Q: The target is the bacterial DNA starvation/stationary phase protection protein Dps.

Target sequence: MSVRTTKNERKSLMYKSPSPLPEKTRASLVESLNARLADGLDLHSQIKVAHWNIKGPQFAALHPLFETFAVSLANHNDSIAERAVTLGGKAFGTTRHVSKSSRLPEYPQETTRDMEHVKLLAERIEVYLEGLRDSRKLFVEVDDADSEDLATGIIVEFEKHVWFLRASLET

Starting minibinder sequence: MTEQERTIFAQYAHTLSTWLNTAREARRAAKKDPGLKEEEKELEKEEKQVEELAKAFLEEVRKEEAASQ

Co-folded model of the target and the binder:
Amino acid sequence: MSVRTTKNERKSLMYKSPSPLPEKTRASLVESLNARLADGLDLHSQIKVAHWNIKGPQFAALHPLFETFAVSLANHNDSIAERAVTLGGKAFGTTRHVSKSSRLPEYPQETTRDMEHVKLLAERIEVYLEGLRDSRKLFVEVDDADSEDLATGIIVEFEKHVWFLRASLET
Amino acid sequence: MTEQERTIFAQYAHTLSTWLNTAREARRAAKKDPGLKEEEKELEKEEKQVEELAKAFLEEVRKEEAASQ
């Protein structure tokens, strides 16, 4: 009886990169950026769901506001994906990958009220921000100033969006 | 204030203006119909909430302008 022994080698596929960071460090950065890409793609989908389904007295104001969030987030998702590729990695963003990887809670299918969409989006943006702050700790630790700057720009913008949404829920 | 911040605040200002105008128009319409008394009360509450949000928004703009100087 013949027994084959195969080395179980798993090698991250890393392309050459203009970054001076070591390959192992770049692999960790790519993994973190892809985790945030998954969160961001899920959030974009959930913002679009809110935008499509919002009904009620606040429709005229919130329907276009949610679209502006989605447009801005789409640009940020592209920037995160392109940063991962610039570091020598791949960007993963298909719907099946996102559903396995995102940290966001599922969007309730029975939401019926305009202000409930505001609450749900505020909560999900807060989870997105939490992930970005976690990733930024890594970016600082390994001195990846460009990824740090990218994360900070997104955080500053989406903190304002959460502030606006949360302020609209009070009173 | 950066160009990005200016764009975001312009979006919020447009949202608040639309919200306030829509609430005021709906309330005027509801006032004309005694059968809509409860709806008029809810619209008055909404109008006040939007006014309070607009006040908070203006204060945030003032803070951001001060931080830029």
């Amino acid at each position: 009886m013949s027994v084959r022994t195969t080395k179980n080698e798993r090698k991250s596929l890393m392309y050459k990169s203009p970054s001076p960071l070591p390959e192992k460090t770049r692999a960790s950065l790519v993994e973190s950026l892809n985790a945030r890409l998954a969160d961001g793609l899920d959030l974009h989908s959930q913002i679009k769901v809110a935008h499509w389904n919002i009904k009620g007295p606040q429709f005229a104001a919130l329907h276009p506001l949610f679209e502006t969030f989605a447009v801005s987030l789409a640009n940020h998702n592209d920037s995160i994906a392109e940063r991962a590729v610039t570091l020598g990695g791949k960007a993963f963003g298909t719907t099946r990958h996102v559903s396995k990887s995102s940290r966001l809670p599922e969007y309730p299918q029975e939401t019926t009220r305009d202000m409930e969409h505001v609450k749900l989006l505020a909560e999900r943006i807060e989870v997105y921000l939490e992930g970005l702050r976690d990733s930024r700790k890594l970016f600082v630790e390994v001195d990846d100033a460009d990824s740090e700057d990218l994360a900070t720009g997104i955080i500053v913008e989406f903190e304002k969006h959460v502030w606006f949404l949360r302020a609209s829920l009070e009173t | 204030m950066t160009e990005q911040e200016r764009t975001i605040f312009a979006q919020y200002a447009h949202t608040l203006s639309t919200w306030l105008n829509t609430a005021r128009e709906a309330r005027r319409a509801a006032k004309k119909d005694p059968g809509l008394k409860e709806e008029e009360k809810e619209l008055e509450k909404e109008e006040k909430q939007v006014e309070e949000l607009a006040k908070a928004f203006l204060e945030e703009v003032r803070k951001e302008e001060a931080a830029s100087q």

A: All structures and effects on binding discussed here are predicted by computation, and none is measured.

Q: What happens in the first round, with Q49->R/E52->K in the binder's second helix?

A: The pair is expected to enhance affinity greatly, and this variant becomes the reference for comparison. Binder Q49 packs against target T171 and hydrogen-bonds to its backbone. R49 keeps the packing but bonds to the backbone of target S168 instead, while binder W19 gains contact with target L62. Neither E52 nor K52 touches the target steadily here. Arginine's reach may help, as may the added positive charge, but the substitutions cannot be credited separately.

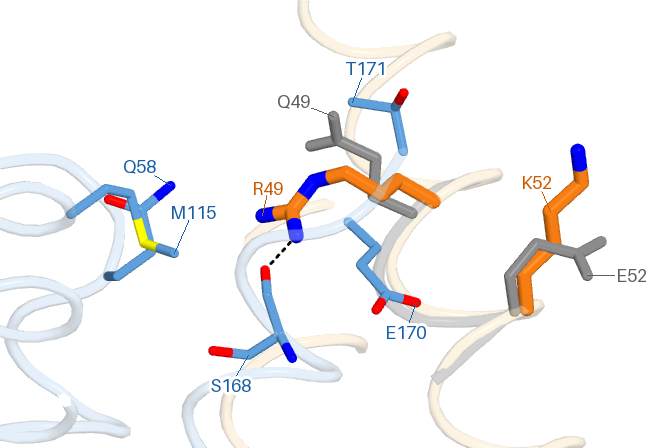
Q49->R/E52->K is shown with old side chains in gray, new ones in orange, and target Q58, M115, S168, E170 and T171 in blue. Each close-up shows one of several predicted models, with close polar atoms joined by dashes; the discussion ignores those that don't recur across predictions.

Q: With those carried forward, what does W19->E do in the first helix?

A: It is predicted to diminish binding sharply. Binder W19 spreads its rings across target Q58, A61, L62, M115 and S168, whereas the glutamate variant cannot be placed reliably. A smaller, charged side chain is probably a poor match for this partly nonpolar patch.

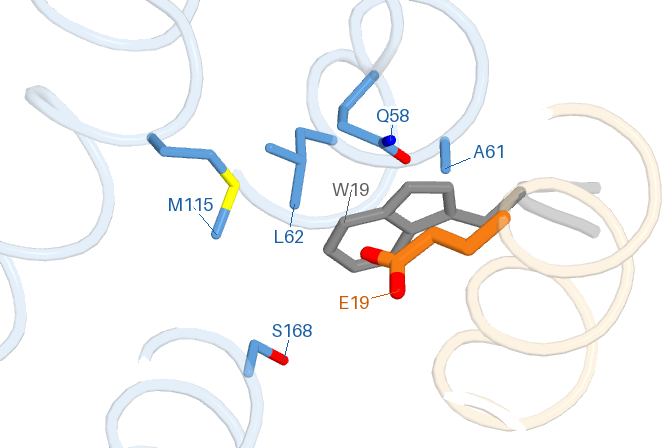
W19->E is shown with target Q58, A61, L62, M115 and S168.

Q: How about Y12->Q/W19->F, both in the first helix?

A: That comes out far behind in the prediction, with no dependable bound arrangement. In the reference, binder Y12 rests against target L65, H161 and F164, and hydrogen-bonds to the H161 side chain and the backbones of K160 and H161. Glutamine lacks its ring and reach, and phenylalanine offers less surface than tryptophan. Either loss could be responsible.

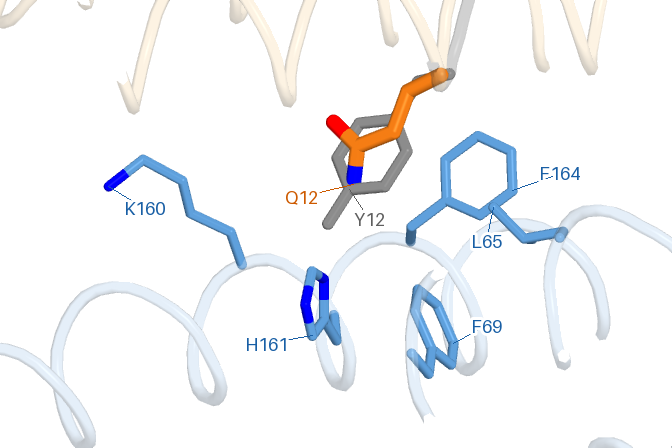
Y12->Q is laid onto the earlier design's pose beside target L65, F69, K160, H161 and F164.

Q: And T18->W/T22->Y, along the same helix?

A: The variant scores far below the reference. Binder T18 contacts target A60 and A61, but W18 keeps only A61. Binder T22 just grazes target P57 and A60, while Y22 settles against P57. Bulky rings may fit poorly beside these small residues, though the contacts alone do not explain so large a drop.

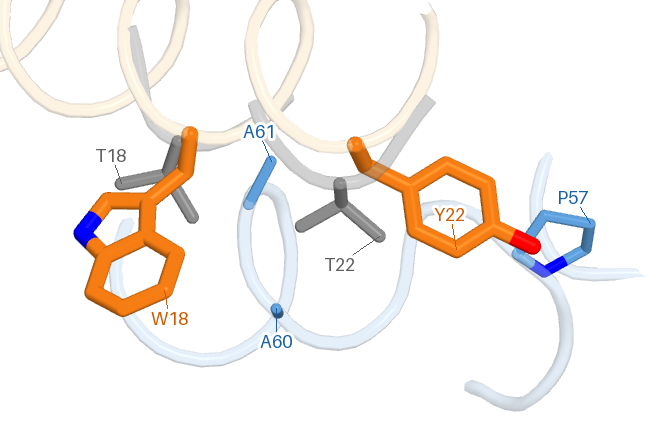
T18->W/T22->Y appears with target P57, A60 and A61.

Q: What comes of Q11->I in the first helix?

A: Predicted affinity is essentially unchanged, so the reference keeps Q11. Both glutamine and isoleucine lean on target T68, which suggests that this contact needs some side-chain surface but not specifically an amide.

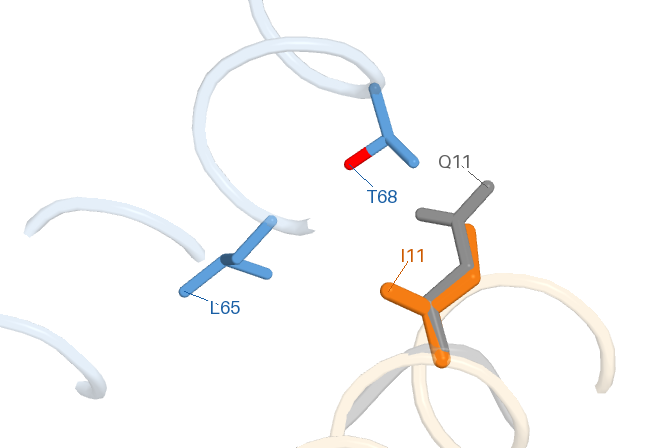
Q11->I is drawn beside target L65 and T68.

Q: And Q11->G at the same position?

A: This is expected to reduce affinity. Glycine has no side chain, and the steady contact with target T68 disappears. It also tends to destabilize helices, so either effect could explain why it fares worse than isoleucine.

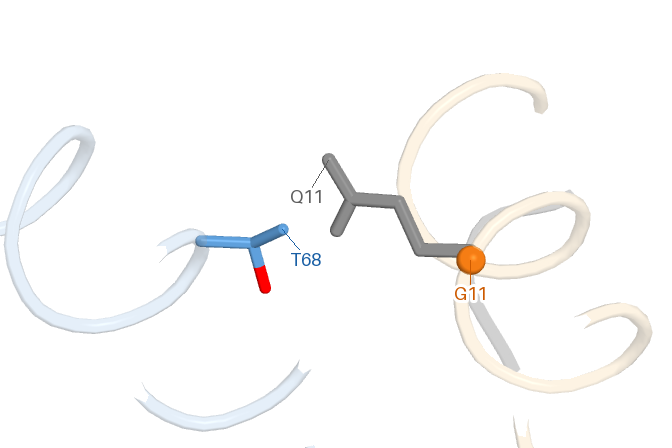
Q11->G is drawn beside target T68.

Q: What about Q4->N, near the start of the binder?

A: It scores below the reference. Binder Q4 hydrogen-bonds to target E157, which N4 only brushes. Asparagine carries the same amide on a chain one carbon shorter, so it probably falls short of a good bonding distance.

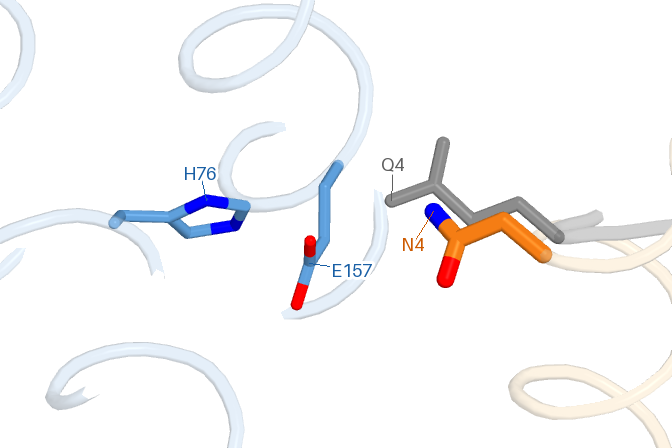
Q4->N is shown with target H76 and E157.

Q: How does T15->L fare?

A: It is predicted to diminish binding severely. Binder T15, midway along the first helix, nestles against target A61, L65 and F164. With leucine there, no trustworthy complex emerges. Those neighbors are nonpolar, so the likely problem is size or shape, although losing the threonine hydroxyl could also matter.

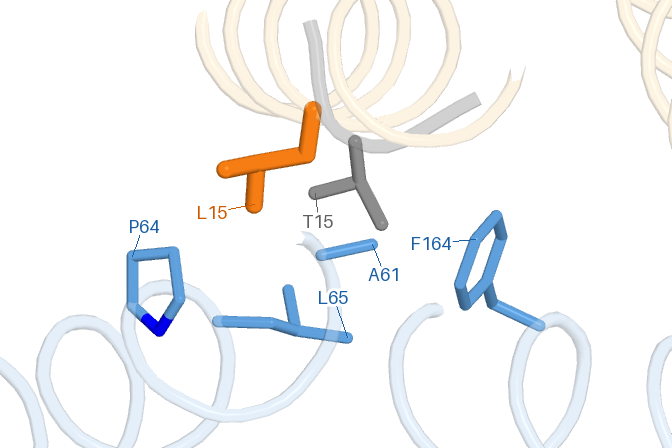
T15->L appears among target A61, P64, L65 and F164.

Q: What does the round with Y12->N show?

A: The variant comes out far behind in the prediction, and its position on the target is uncertain. This time the loss of binder Y12 is isolated. Asparagine can form hydrogen bonds, but presumably cannot both reach target K160 and H161 and cover L65 and F164 as tyrosine does.

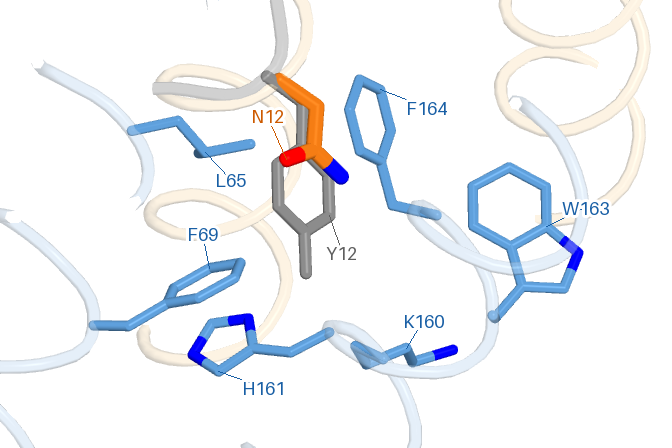
Y12->N is shown with target L65, F69, K160, H161, W163 and F164.

Q: What about L16->I in the first helix?

A: It is predicted to boost binding substantially and joins R49 and K52 in the new reference. Both leucine and isoleucine lie against target F164. Elsewhere, binder L43 gains contact with target P57 and binder L53 with target F164, while binder R49 loses its packing on target T171. Moving the side-chain branch closer to the backbone may let both helices seat differently, but that is an inference.

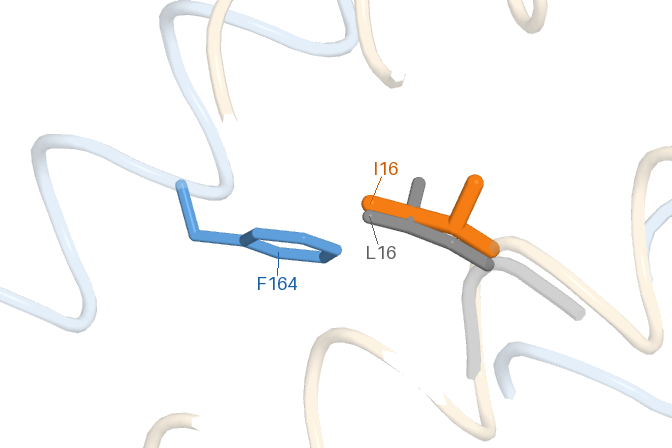
L16->I is drawn next to target F164.

Q: From that reference, what does Y12->W/I16->W do?

A: The pair is expected to reduce affinity greatly. Binder W12 touches target L65, F69, F164 and L165 and still hydrogen-bonds to H161, but lacks tyrosine's bonds to the target backbone. Binder W16 meets target S168 instead of F164.

Other contacts shift too. Binder F9 and F57 reach target F164, and binder R49 bonds to the backbone of target E170. Meanwhile, binder T15 loses target L65 and F164, and binder L43 loses target P57. The large rings seem to disturb the fit despite the new contacts, though neither can be blamed alone.

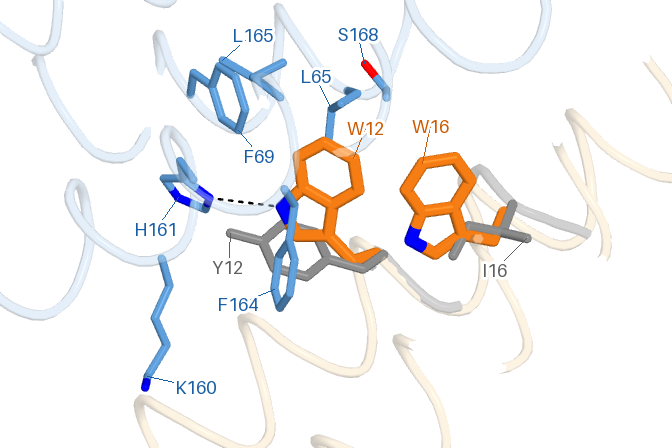
Y12->W/I16->W appears with target L65, F69, K160, H161, F164, L165 and S168.

Q: And Y12->V/A56->T, with a substitution in each helix?

A: This scores far below the reference and yields no reliable binding geometry. Valine has neither the ring nor the hydroxyl that binder Y12 uses around target K160, H161 and F164. Binder A56 only skims target W163. Losing tyrosine is a plausible cause, given Y12->N, but T56 may contribute.

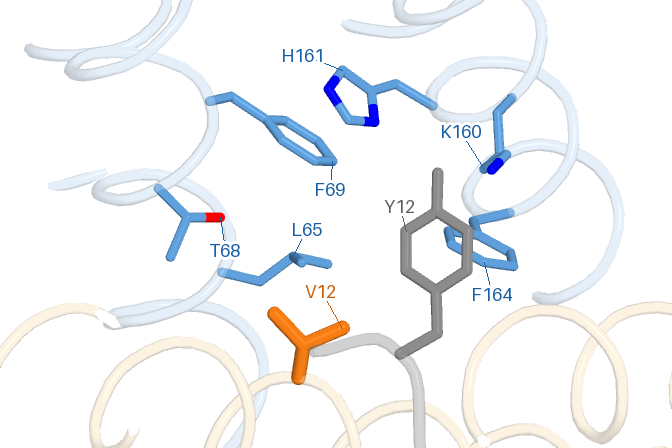
Y12->V is shown with target L65, T68, F69, K160, H161 and F164.

Q: What is the outcome of T15->I?

A: It comes out far behind in the prediction. Threonine's contacts with target A61, L65 and F164 give way to a complex too uncertain to interpret. Isoleucine branches at the same carbon as threonine, so branching is not enough. Like leucine, it is larger and lacks the hydroxyl, which suggests that this spot favors a compact residue, a hydroxyl, or both.

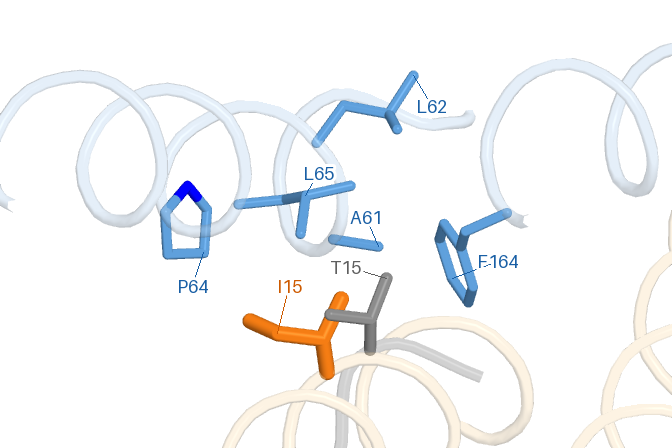
T15->I appears among target A61, L62, P64, L65 and F164.

Q: How does Q11->M/K52->E compare?

A: A large reduction in affinity is expected. In the current reference, binder Q11 hardly reaches target T68, while binder K52 now lies against target T171 and hydrogen-bonds to its backbone. M11 packs against target L65, T68 and F69, but E52 has no lasting target contact. Binder R49 regains target T171, and binder L43 loses target P57. Glutamate cannot donate lysine's hydrogen bond and reverses its charge, which may outweigh the added packing, though methionine could itself be unfavorable.

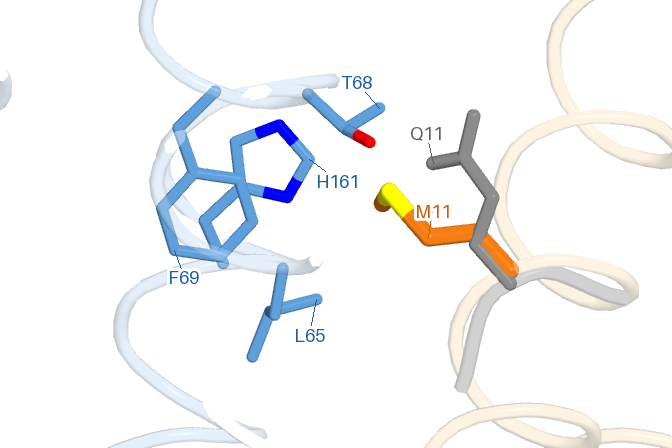
Q11->M is drawn with target L65, T68, F69 and H161.

Q: What happens with W19->L?

A: It scores below the reference. Leucine retains tryptophan's contacts with target Q58 and A61 but misses L62, M115 and S168. Binder I8, T15 and L43 also lose target K160, L65 and P57, respectively. A medium-sized nonpolar side chain apparently does only part of the job of the broad indole ring.

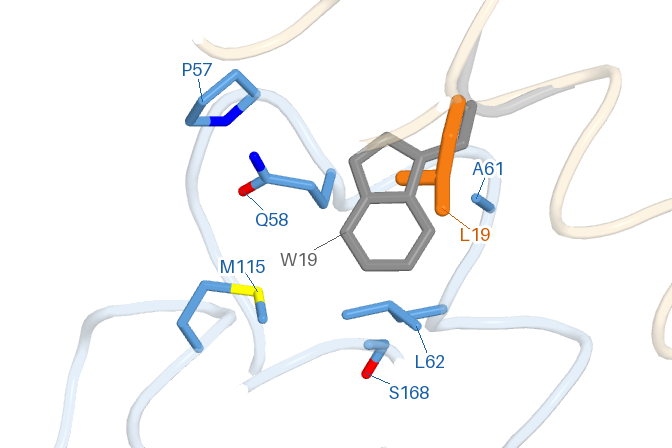
W19->L is shown with target P57, Q58, A61, L62, M115 and S168.

Q: And R49->F in the second helix?

A: It is predicted to diminish binding markedly. In this reference, binder R49 lies along target M115 and hydrogen-bonds to the backbone of S168. F49, whose ring cannot form that bond, rests on target E170 instead. Binder W19 gains a hydrogen bond to target Q58 but loses A61, and binder I8 and T15 lose target K160 and L65, respectively. The site seems to suit a long, flexible hydrogen-bond donor.

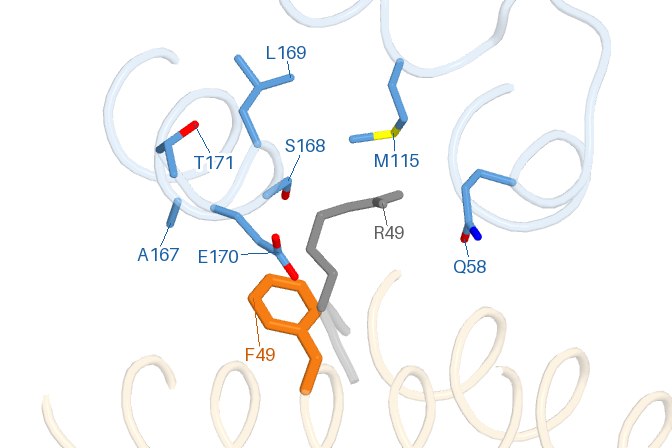
R49->F appears with target Q58, M115, A167, S168, L169, E170 and T171.

Q: What does T18->S/E60->Y give?

A: It comes out far behind in the prediction. Without threonine's methyl group, binder S18 keeps target A61 but loses A60. In the second helix, Y60 preserves the contact of E60 with target W163 and adds K160. Binder I8, T15 and L43 lose their respective contacts with target K160, L65 and P57. Both replacements of T18 give up target A60, which is suggestive, but each comes with another substitution.

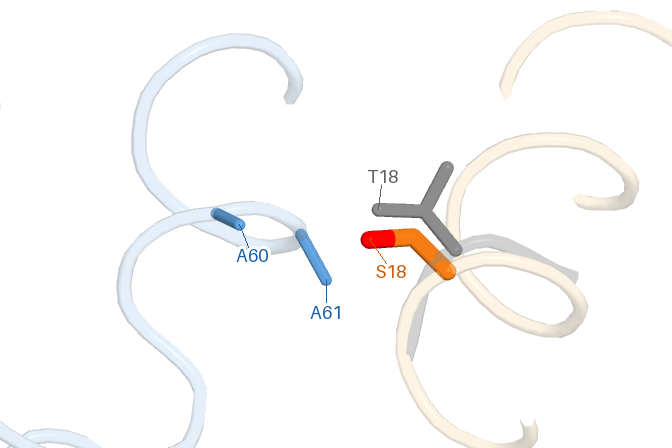
T18->S is drawn beside target A60 and A61.

Q: What about W19->N/K52->T?

A: The pair scores far below the reference, and its placement on the target is unresolved. Asparagine is probably too small and polar to cover the patch under binder W19, and threonine may be too short to reach target T171 as binder K52 does. Their shares of the loss cannot be separated.

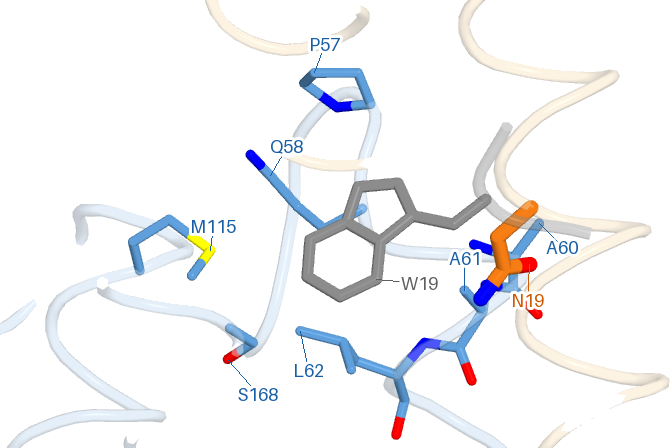
W19->N is laid onto the earlier design's pose with target P57, Q58, A60, A61, L62, M115 and S168.

Q: Which design ranks highest overall?

A: The one carrying L16->I/Q49->R/E52->K, which comes out far ahead of the start in the prediction and has a confidently modelled interface.

Its sequence is: MTEQERTIFAQYAHTISTWLNTAREARRAAKKDPGLKEEEKELEKEEKRVEKLAKAFLEEVRKEEAASQ

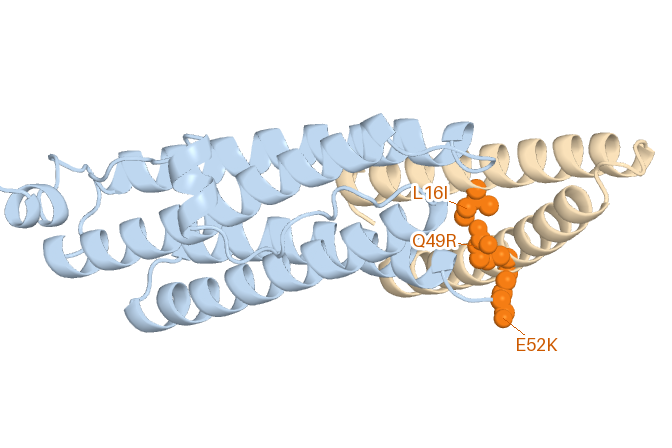
The whole final complex shows the target in pale blue, the binder in pale orange, and side chains that differ from the start as orange spheres.

Q: So what does this target want from a binder?

A: The predictions favor two aromatic anchors on the binder's first helix. Tyrosine at position 12 combines packing on target F164 with hydrogen bonds to K160 and H161. Tryptophan at 19 spans target Q58, A61, L62, M115 and S168. Between them, shape appears decisive: threonine is preferred at 15, and isoleucine over leucine at 16. Nearby, binder E5 forms a salt bridge with target K160, against which binder I8 and F9 also pack, and binder T18 covers target A60 and A61.

On the second helix, the predictions favor long, positively charged hydrogen-bond donors facing the end of the target chain. Binder R49 reaches the backbone of target S168 and binder K52 that of target T171, although position 52 is never changed alone. In support, binder L43 and E46 meet the target loop at P57 and Q58, while binder L53, F57 and E60 line the target helix around W163 and F164.

The predictions argue against shrinking either anchor, placing leucine or isoleucine at 15, or putting phenylalanine at 49. Shortening Q4 is also unfavorable in a design where it bonds to target E157, and position 11 tolerates isoleucine but not glycine. Extra bulk deserves caution, since several variants gain contacts and are still expected to bind much more weakly.